# Nanobody mutations at a Bacillaceae oxidoreductase interface

A helical tyrosine, met by several residues of the nanobody's CDR2 loop, marked this site on a pyridine nucleotide-disulfide oxidoreductase from Bacillaceae. All structures were modelled and all effects on binding computed, with none checked by experiment.

Target sequence: MEETLLDDFKEFLEEYRTSWNSVNPERMSAHQSKDLEVRWANPEAIVSDWGDEEAKQGWNEAYKQYQGRNPEWLFEDVLIEINKQKEGVAVFWVGFKVDGKMTNAKLLFIETFRKENSKWKKIREYVENSFAS

Starting nanobody (VHH) sequence: EVQLVESGGGLVQPGGSLRLSCAASGFMFGMDAMYWVRQAPGKGLEWVSEIHSFDSETKYADSVEGRFTISRDNAKNTLYLQMNSLRPEDTAVYYCAKLEGDETELTEEGISRGQGTLVTVSS

Modelled complex:
């Protein structure tokens, strides 16, 4: 039986999230397309847009601040689908644990992936920063 | 290009309050740890406070803890410092900062900072 594109995408997301928690910026950034566009916003704020190079630097900075503190990101899926353009779309909440303790962090991610040379690559990311009080 | 623009400084009497702001651009603000540092006249750069990206954990120099509050709004790429119970020894140019590259410590050569905003606490 041939694996569906959705099943293939779900399998990739497991590796992608393993890469996220590897605390290795090169491993994490390897999943990014050169065409990556990243936007951070909330409904009431001015949007900011970044590309692949800024995102690579962002992962380096994100991991650097938590070196030696056992950071772990946790994922709660809202939606995983394949759209009409055969792109993988994942909508999920991200929680964060550090020094063995859950934090109040809660961020909404909407990420879009496209296959490039038979590998899923992130081409779009929208992040809404929302802190649980 | 990283840009950091501080504002909100001024002249205030001892015991007063000020709120500093920092507008950031040119990098993914929401993934970066952010810092306030200050430089008093004739002195070197002093770390004041820091806030982490994912957990918003805050840390303060002993001299300001309990009086200053760092915060961030990642959707607006803005860093804040609420300064209460100001003292004459808080007089300094205040800088918003981030670490560059592989740097792990705040040094003048290892950070990006803005032009600063002057805070003067005097009767």
């Amino acid at each position: 039986m041939e694996e569906t594109l959705l099943d293939d995408f779900k399998e990739f997301l497991e590796e992608y999230r393993t890469s996220w928690n590897s605390v290795n910026p090169e491993r994490m950034s390897a999943h990014q397309s050169k065409d990556l566009e990243v936007r951070w916003a909330n409904p009431e704020a001015i949007v900011s847009d970044w590309g692949d190079e800024e995102a690579k630097q962002g992962w380096n900075e994100a991991y650097k601040q938590y070196q030696g503190r056992n950071p772990e990101w946790l994922f709660e899926d809202v939606l995983i689908e394949i759209n009409k353009q055969k792109e993988g779309v994942a909508v999920f909440w991200v929680g964060f644990k550090v020094d063995g303790k859950m934090t109040n962090a809660k961020l909404l991610f909407i990420e879009t992936f496209r296959k490039e040379n038979s590998k899923w690559k992130k081409i779009r990311e929208y992040v809404e920063n929302s802190f649980a009080s | 290009e990283v840009q950091l623009v501080e504002s909100g400084g001024g002249l205030v009497q001892p015991g007063g309050s000020l709120r500093l702001s920092c507008a950031a651009s040119g990098f993914m603000f929401g993934m970066d740890a952010m810092y306030w540092v200050r430089q008093a006249p004739g002195k070197g750069l002093e770390w004041v406070s820091e806030i982490h990206s994912f957990d918003s954990e805050t840390k303060y120099a002993d001299s300001v803890e309990g009086r200053f509050t760092i915060s961030r709004d990642n959707a607006k790429n803005t860093l804040y410092l609420q300064m209460n119970s100001l003292r004459p020894e808080d007089t300094a140019v205040y800088y918003c900062a981030k670490l560059e590259g592989d740097e792990t410590e705040l040094t003048e050569e290892g950070i990006s900072r803005g032009q600063g905003t002057l805070v003067t606490v005097s009767s």

Numbering ran sequentially along each chain, without an antibody scheme. Each step mutated the binder and was compared with the parent sequence, the best design up to that point.

## CDR1 and CDR2 along the target helix

Step 1 changed methionine 31 to isoleucine and histidine 52 to tyrosine. In CDR1, Met31 had rested against target Trp40, Gly58, Trp59 and Ala62, with backbone hydrogen bonds to Ala62 and Gln65; in CDR2, His52 had leaned on target Tyr66. Predicted affinity fell sharply. The variant could not be placed reliably, and either the branching at 31 or the larger ring at 52 might have been responsible.

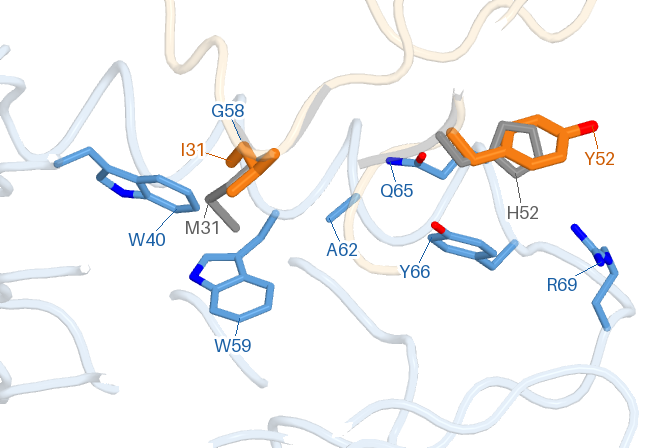
Methionine 31 to isoleucine and histidine 52 to tyrosine, overlaid on the parent pose, with old side chains gray, new ones orange and target residues, including Trp40 and Tyr66, blue. These views use one predicted model apiece and draw its polar contacts as dashes; a bond that most other predictions lack is treated as absent in the text.

Step 2 changed serine 53 to arginine, at a CDR2 residue hydrogen-bonded to target Gln65. The variant was expected to be a much weaker binder. Its position was uncertain, probably because arginine overfilled a space suited to a small hydroxyl group.

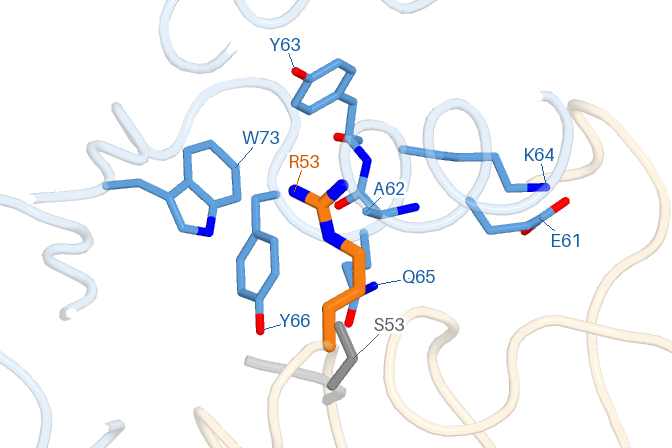
Serine 53 to arginine, overlaid on the parent pose near target Gln65, Tyr66 and Trp73.

## CDR3 and the start of CDR1

Step 3 changed glycine 101 to tryptophan in CDR3, where backbone hydrogen bonds had reached target Asn60 and Lys64. Predicted affinity held about level, and the parent sequence stayed. The tryptophan only grazed target Asn104, suggesting that it found no pocket and that the lost bonds mattered little.

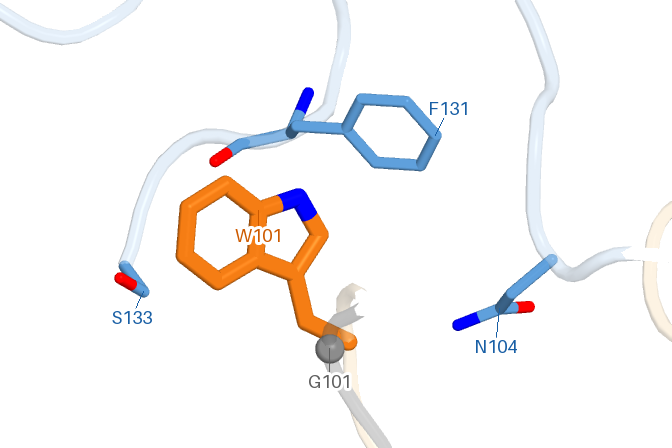
Glycine 101 to tryptophan near target Asn104, Phe131 and Ser133, with the parent overlaid on the new pose.

Step 4 changed phenylalanine 27 to proline, where a backbone hydrogen bond had linked CDR1 to target Trp50. The modelled interface deteriorated, and no dependable pose emerged. Proline restricts the backbone and lacks an amide hydrogen, either of which could have disturbed the loop.

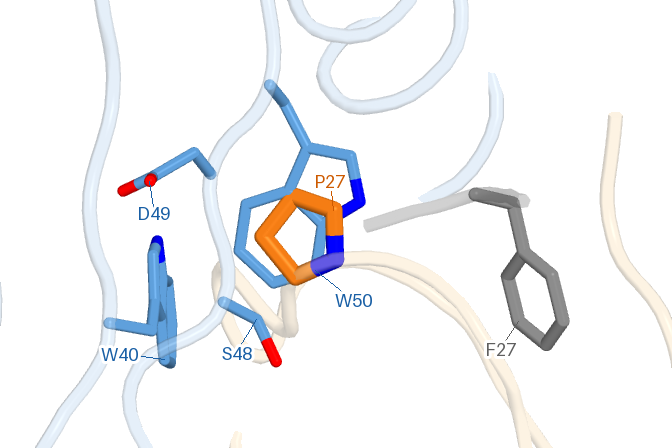
Phenylalanine 27 to proline, overlaid on the parent pose near target Ser48 and Trp50.

## Around target Trp40 and Tyr66

Step 5 changed methionine 31 to lysine, at the side chain lying against target Trp40 and the helix. Predicted affinity rose, and this variant became the parent sequence. Lys31 kept the backbone bonds and the packing against target Trp40, Gly58 and Ala62, though not Trp59. Its long hydrocarbon stem probably stood in for methionine, while its charge may have suited a helix carrying Glu61, although no salt bridge appeared.

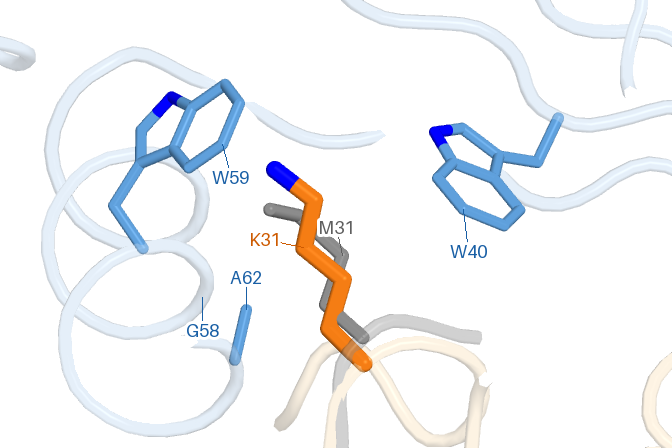
Methionine 31 to lysine among target Trp40, Gly58, Trp59 and Ala62.

Step 6 changed histidine 52 to serine, removing the ring that had met target Tyr66. A far weaker binder was predicted, with no trustworthy placement. Serine was presumably too short to support the tyrosine or preserve the shape of CDR2.

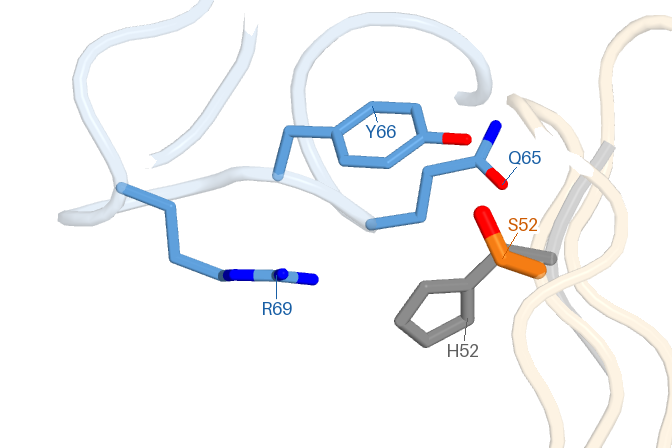
Histidine 52 to serine, overlaid on the parent pose beside target Gln65, Tyr66 and Arg69.

Step 7 changed phenylalanine 54 to leucine and glycine 101 to serine. Phe54 of CDR2 had nestled against target Tyr66, Trp73 and Phe96, with a backbone bond to Tyr66; binder Gly101 had a backbone bond to target Lys64. The modelled interface improved, and both mutations were carried forward. Those contacts survived, and Ser101 added a hydrogen bond to target Gln57. Binder Asp55 also reached target Val98, and binder Glu100 gained a backbone bond to target Lys64. Leucine may have fitted the aromatic cluster more easily, or serine may have steadied CDR3, but neither was tried alone.

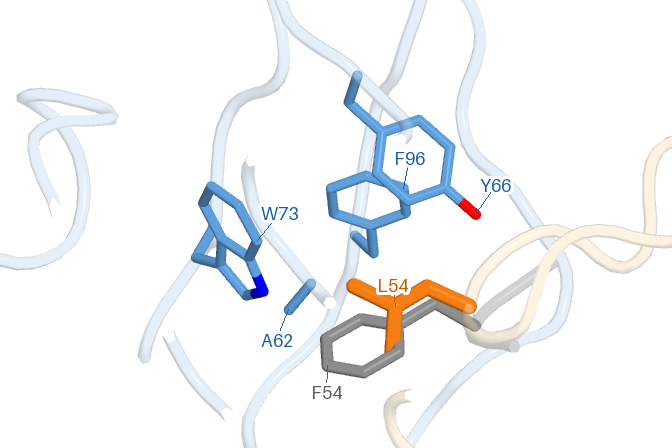
Phenylalanine 54 to leucine among target Ala62, Tyr66, Trp73 and Phe96.

## The target's C-terminal tail

Step 8 changed serine 56 to phenylalanine, at a CDR2 position without lasting target contact. The result was expected to be a stronger binder and became the parent sequence. The ring lay against target Phe131, Ala132 and Ser133. Binder Asp55 gained a salt bridge to target Arg69, and framework Arg72 a backbone bond to target Ser133. Covering the tail apparently outweighed losing the contacts of binder Asp55 with target Thr103 and binder Ser101 with target Gln57.

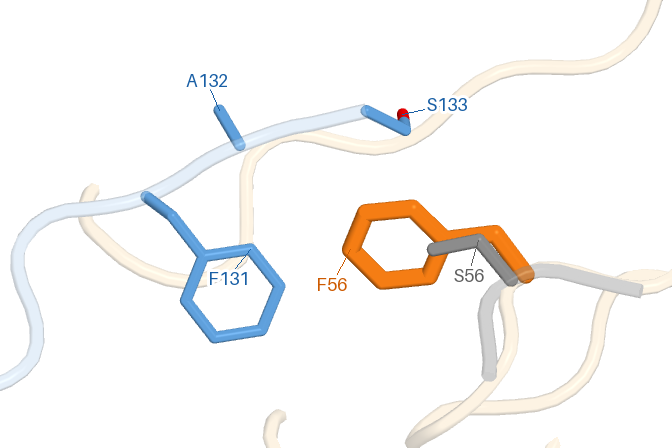
Serine 56 to phenylalanine beside target Phe131, Ala132 and Ser133.

## Between target Trp40 and Ala62

Step 9 changed lysine 31 to aspartate, replacing the chain that had spanned target Trp40, Gly58 and Ala62. Predicted affinity dropped steeply. Asp31 kept the backbone bonds but stopped packing against Ala62; binder Phe56 also lost target Ala132, and framework Asn77 its hydrogen bond to target Ser48. Shorter reach and a negative charge near target Glu61 were plausible causes.

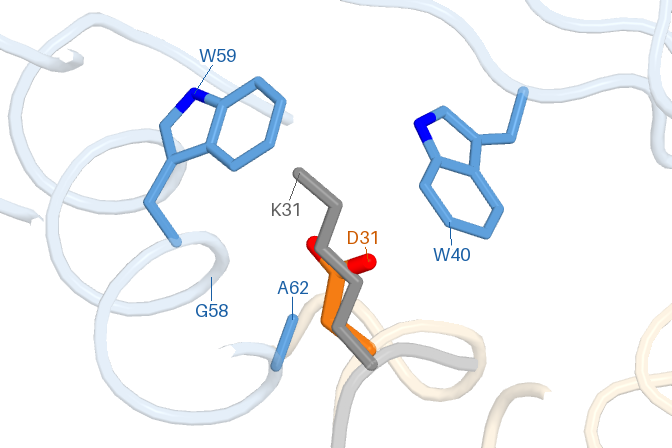
Lysine 31 to aspartate with target Trp40, Gly58, Trp59 and Ala62.

Step 10 changed lysine 31 to valine and phenylalanine 56 to histidine, altering the same CDR1 contact and the ring on the target's tail. The modelled interface deteriorated badly. Val31 lost both packing and backbone bonding with target Ala62, His56 merely brushed target Ser133, and the framework bonds to target Ser48 and Ser133 disappeared. A short, branched residue and a more polar ring could each have contributed.

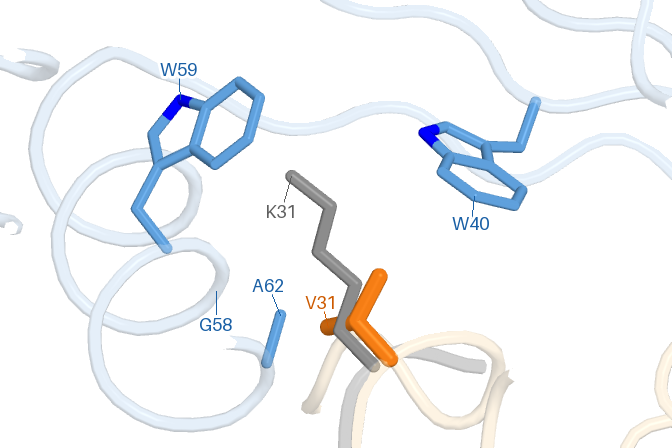
Lysine 31 to valine with target Trp40, Gly58, Trp59 and Ala62.

Step 11 changed lysine 31 to serine and leucine 99 to phenylalanine. The lysine had lain against target Trp40 and the helix, whereas Leu99 of CDR3 had only skimmed target Glu61 and Lys64. Predicted affinity fell. Ser31 retained the backbone bonds but packed only against target Gly58, and Phe99 remained as marginal as leucine. Lost packing at 31 seemed the likelier cause, although the pairing left that open.

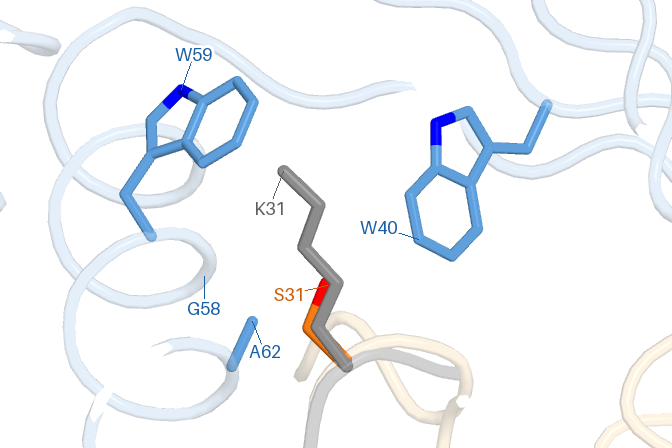
Lysine 31 to serine with target Trp40, Gly58, Trp59 and Ala62.

## The flanks at target Arg69 and Trp50

Step 12 changed glutamate 57 to tyrosine, where CDR2 had formed a salt bridge with target Arg69. This variant was expected to bind much more weakly. Tyr57 lay against the arginine but could not pair with its charge, which probably explained the decline. Binder His52 and Ser53 gained contacts with the target helix, while binder Phe56 and Asn77 lost target Ala132 and Ser48, respectively.

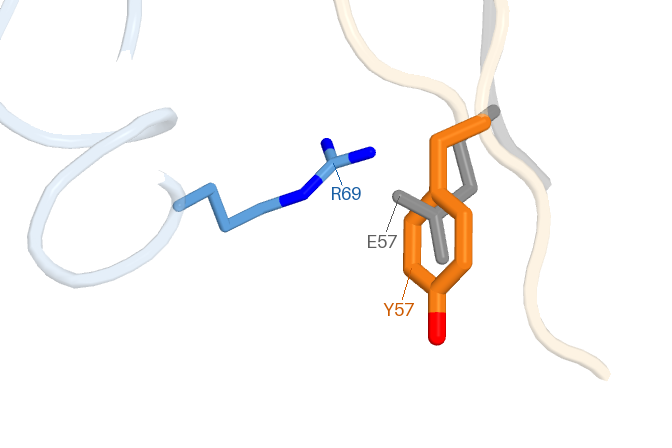
Glutamate 57 to tyrosine beside target Arg69.

Step 13 changed phenylalanine 27 to tyrosine, at a residue by then in only faint contact with target Trp50. The modelled interface was essentially unchanged, and the parent sequence was kept. Tyr27 made the same glancing contact, its hydroxyl apparently finding no partner.

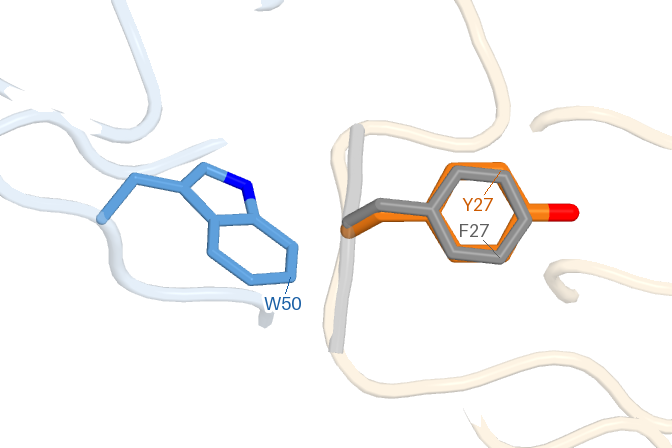
Phenylalanine 27 to tyrosine beside target Trp50.

## The tip of CDR2

Step 14 changed leucine 54 to aspartate, within the cluster of target Tyr66, Trp73 and Phe96. Predicted affinity plunged, and the binding arrangement was left unresolved. Burying a carboxylate among aromatic rings was probably too costly at a position that had accepted both phenylalanine and leucine.

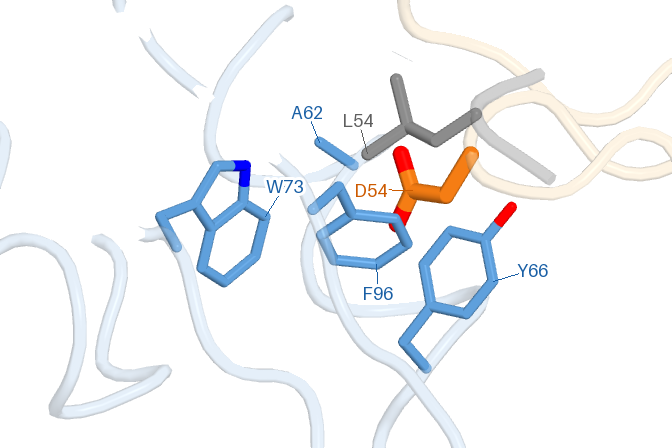
Leucine 54 to aspartate, overlaid on the parent pose among target Tyr66, Trp73 and Phe96.

Step 15 changed aspartate 55 to glycine. The aspartate had hydrogen-bonded to target Tyr66, rested against it and Val98, and formed a salt bridge with target Arg69. The modelled interface deteriorated severely. Gly55 held no stable contact, and the nanobody shifted: its Leu54 left target Tyr66 and met Trp40 and Leu107, its Phe56 reached target Phe96, and its Ser53 lost a bond to target Gln65. The aspartate thus appeared to hold the loop in register.

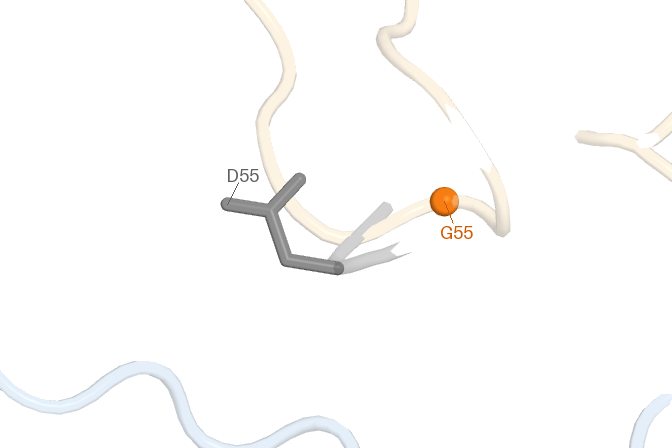
Aspartate 55 to glycine, with the parent overlaid on the new pose and no target residue near enough to draw.

## The whole interface

The best design overall came from step 8 and combined methionine 31 to lysine, phenylalanine 54 to leucine, serine 56 to phenylalanine and glycine 101 to serine. It was expected to be a far stronger binder than the start, with moderate confidence in its modelled interface.

Final sequence: EVQLVESGGGLVQPGGSLRLSCAASGFMFGKDAMYWVRQAPGKGLEWVSEIHSLDFETKYADSVEGRFTISRDNAKNTLYLQMNSLRPEDTAVYYCAKLESDETELTEEGISRGQGTLVTVSS

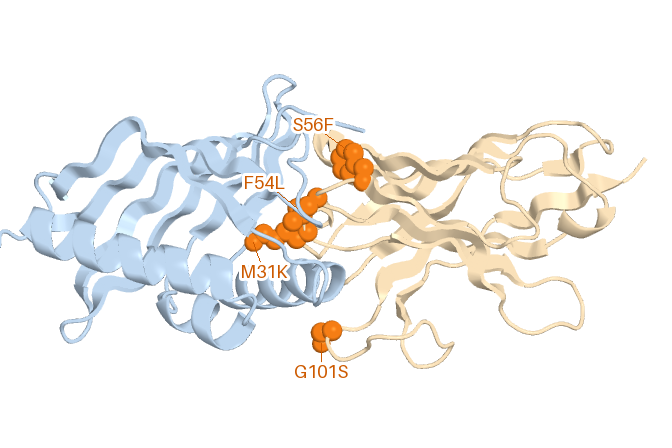
The final complex, with the target pale blue, the binder pale orange and side chains differing from the start as orange spheres.

The predictions favored an interface carried by binder position 31 and CDR2. At 31 they preferred a long, unbranched side chain reaching target Trp40 and Ala62, with lysine the best tried. In CDR2 they favored histidine at 52, a small hydrogen-bonding residue at 53, a hydrophobic one at 54 for the target's aromatic cluster, a nonpolar ring at 56 for its tail, and acids at 55 and 57 facing its Arg69. Binder positions 27 and 101 were more tolerant, though larger aromatics added nothing there. The predictions argued against short or acidic residues at 31, proline at 27, bulk at 53, an acid at 54, and removal of either acid from 55 or 57.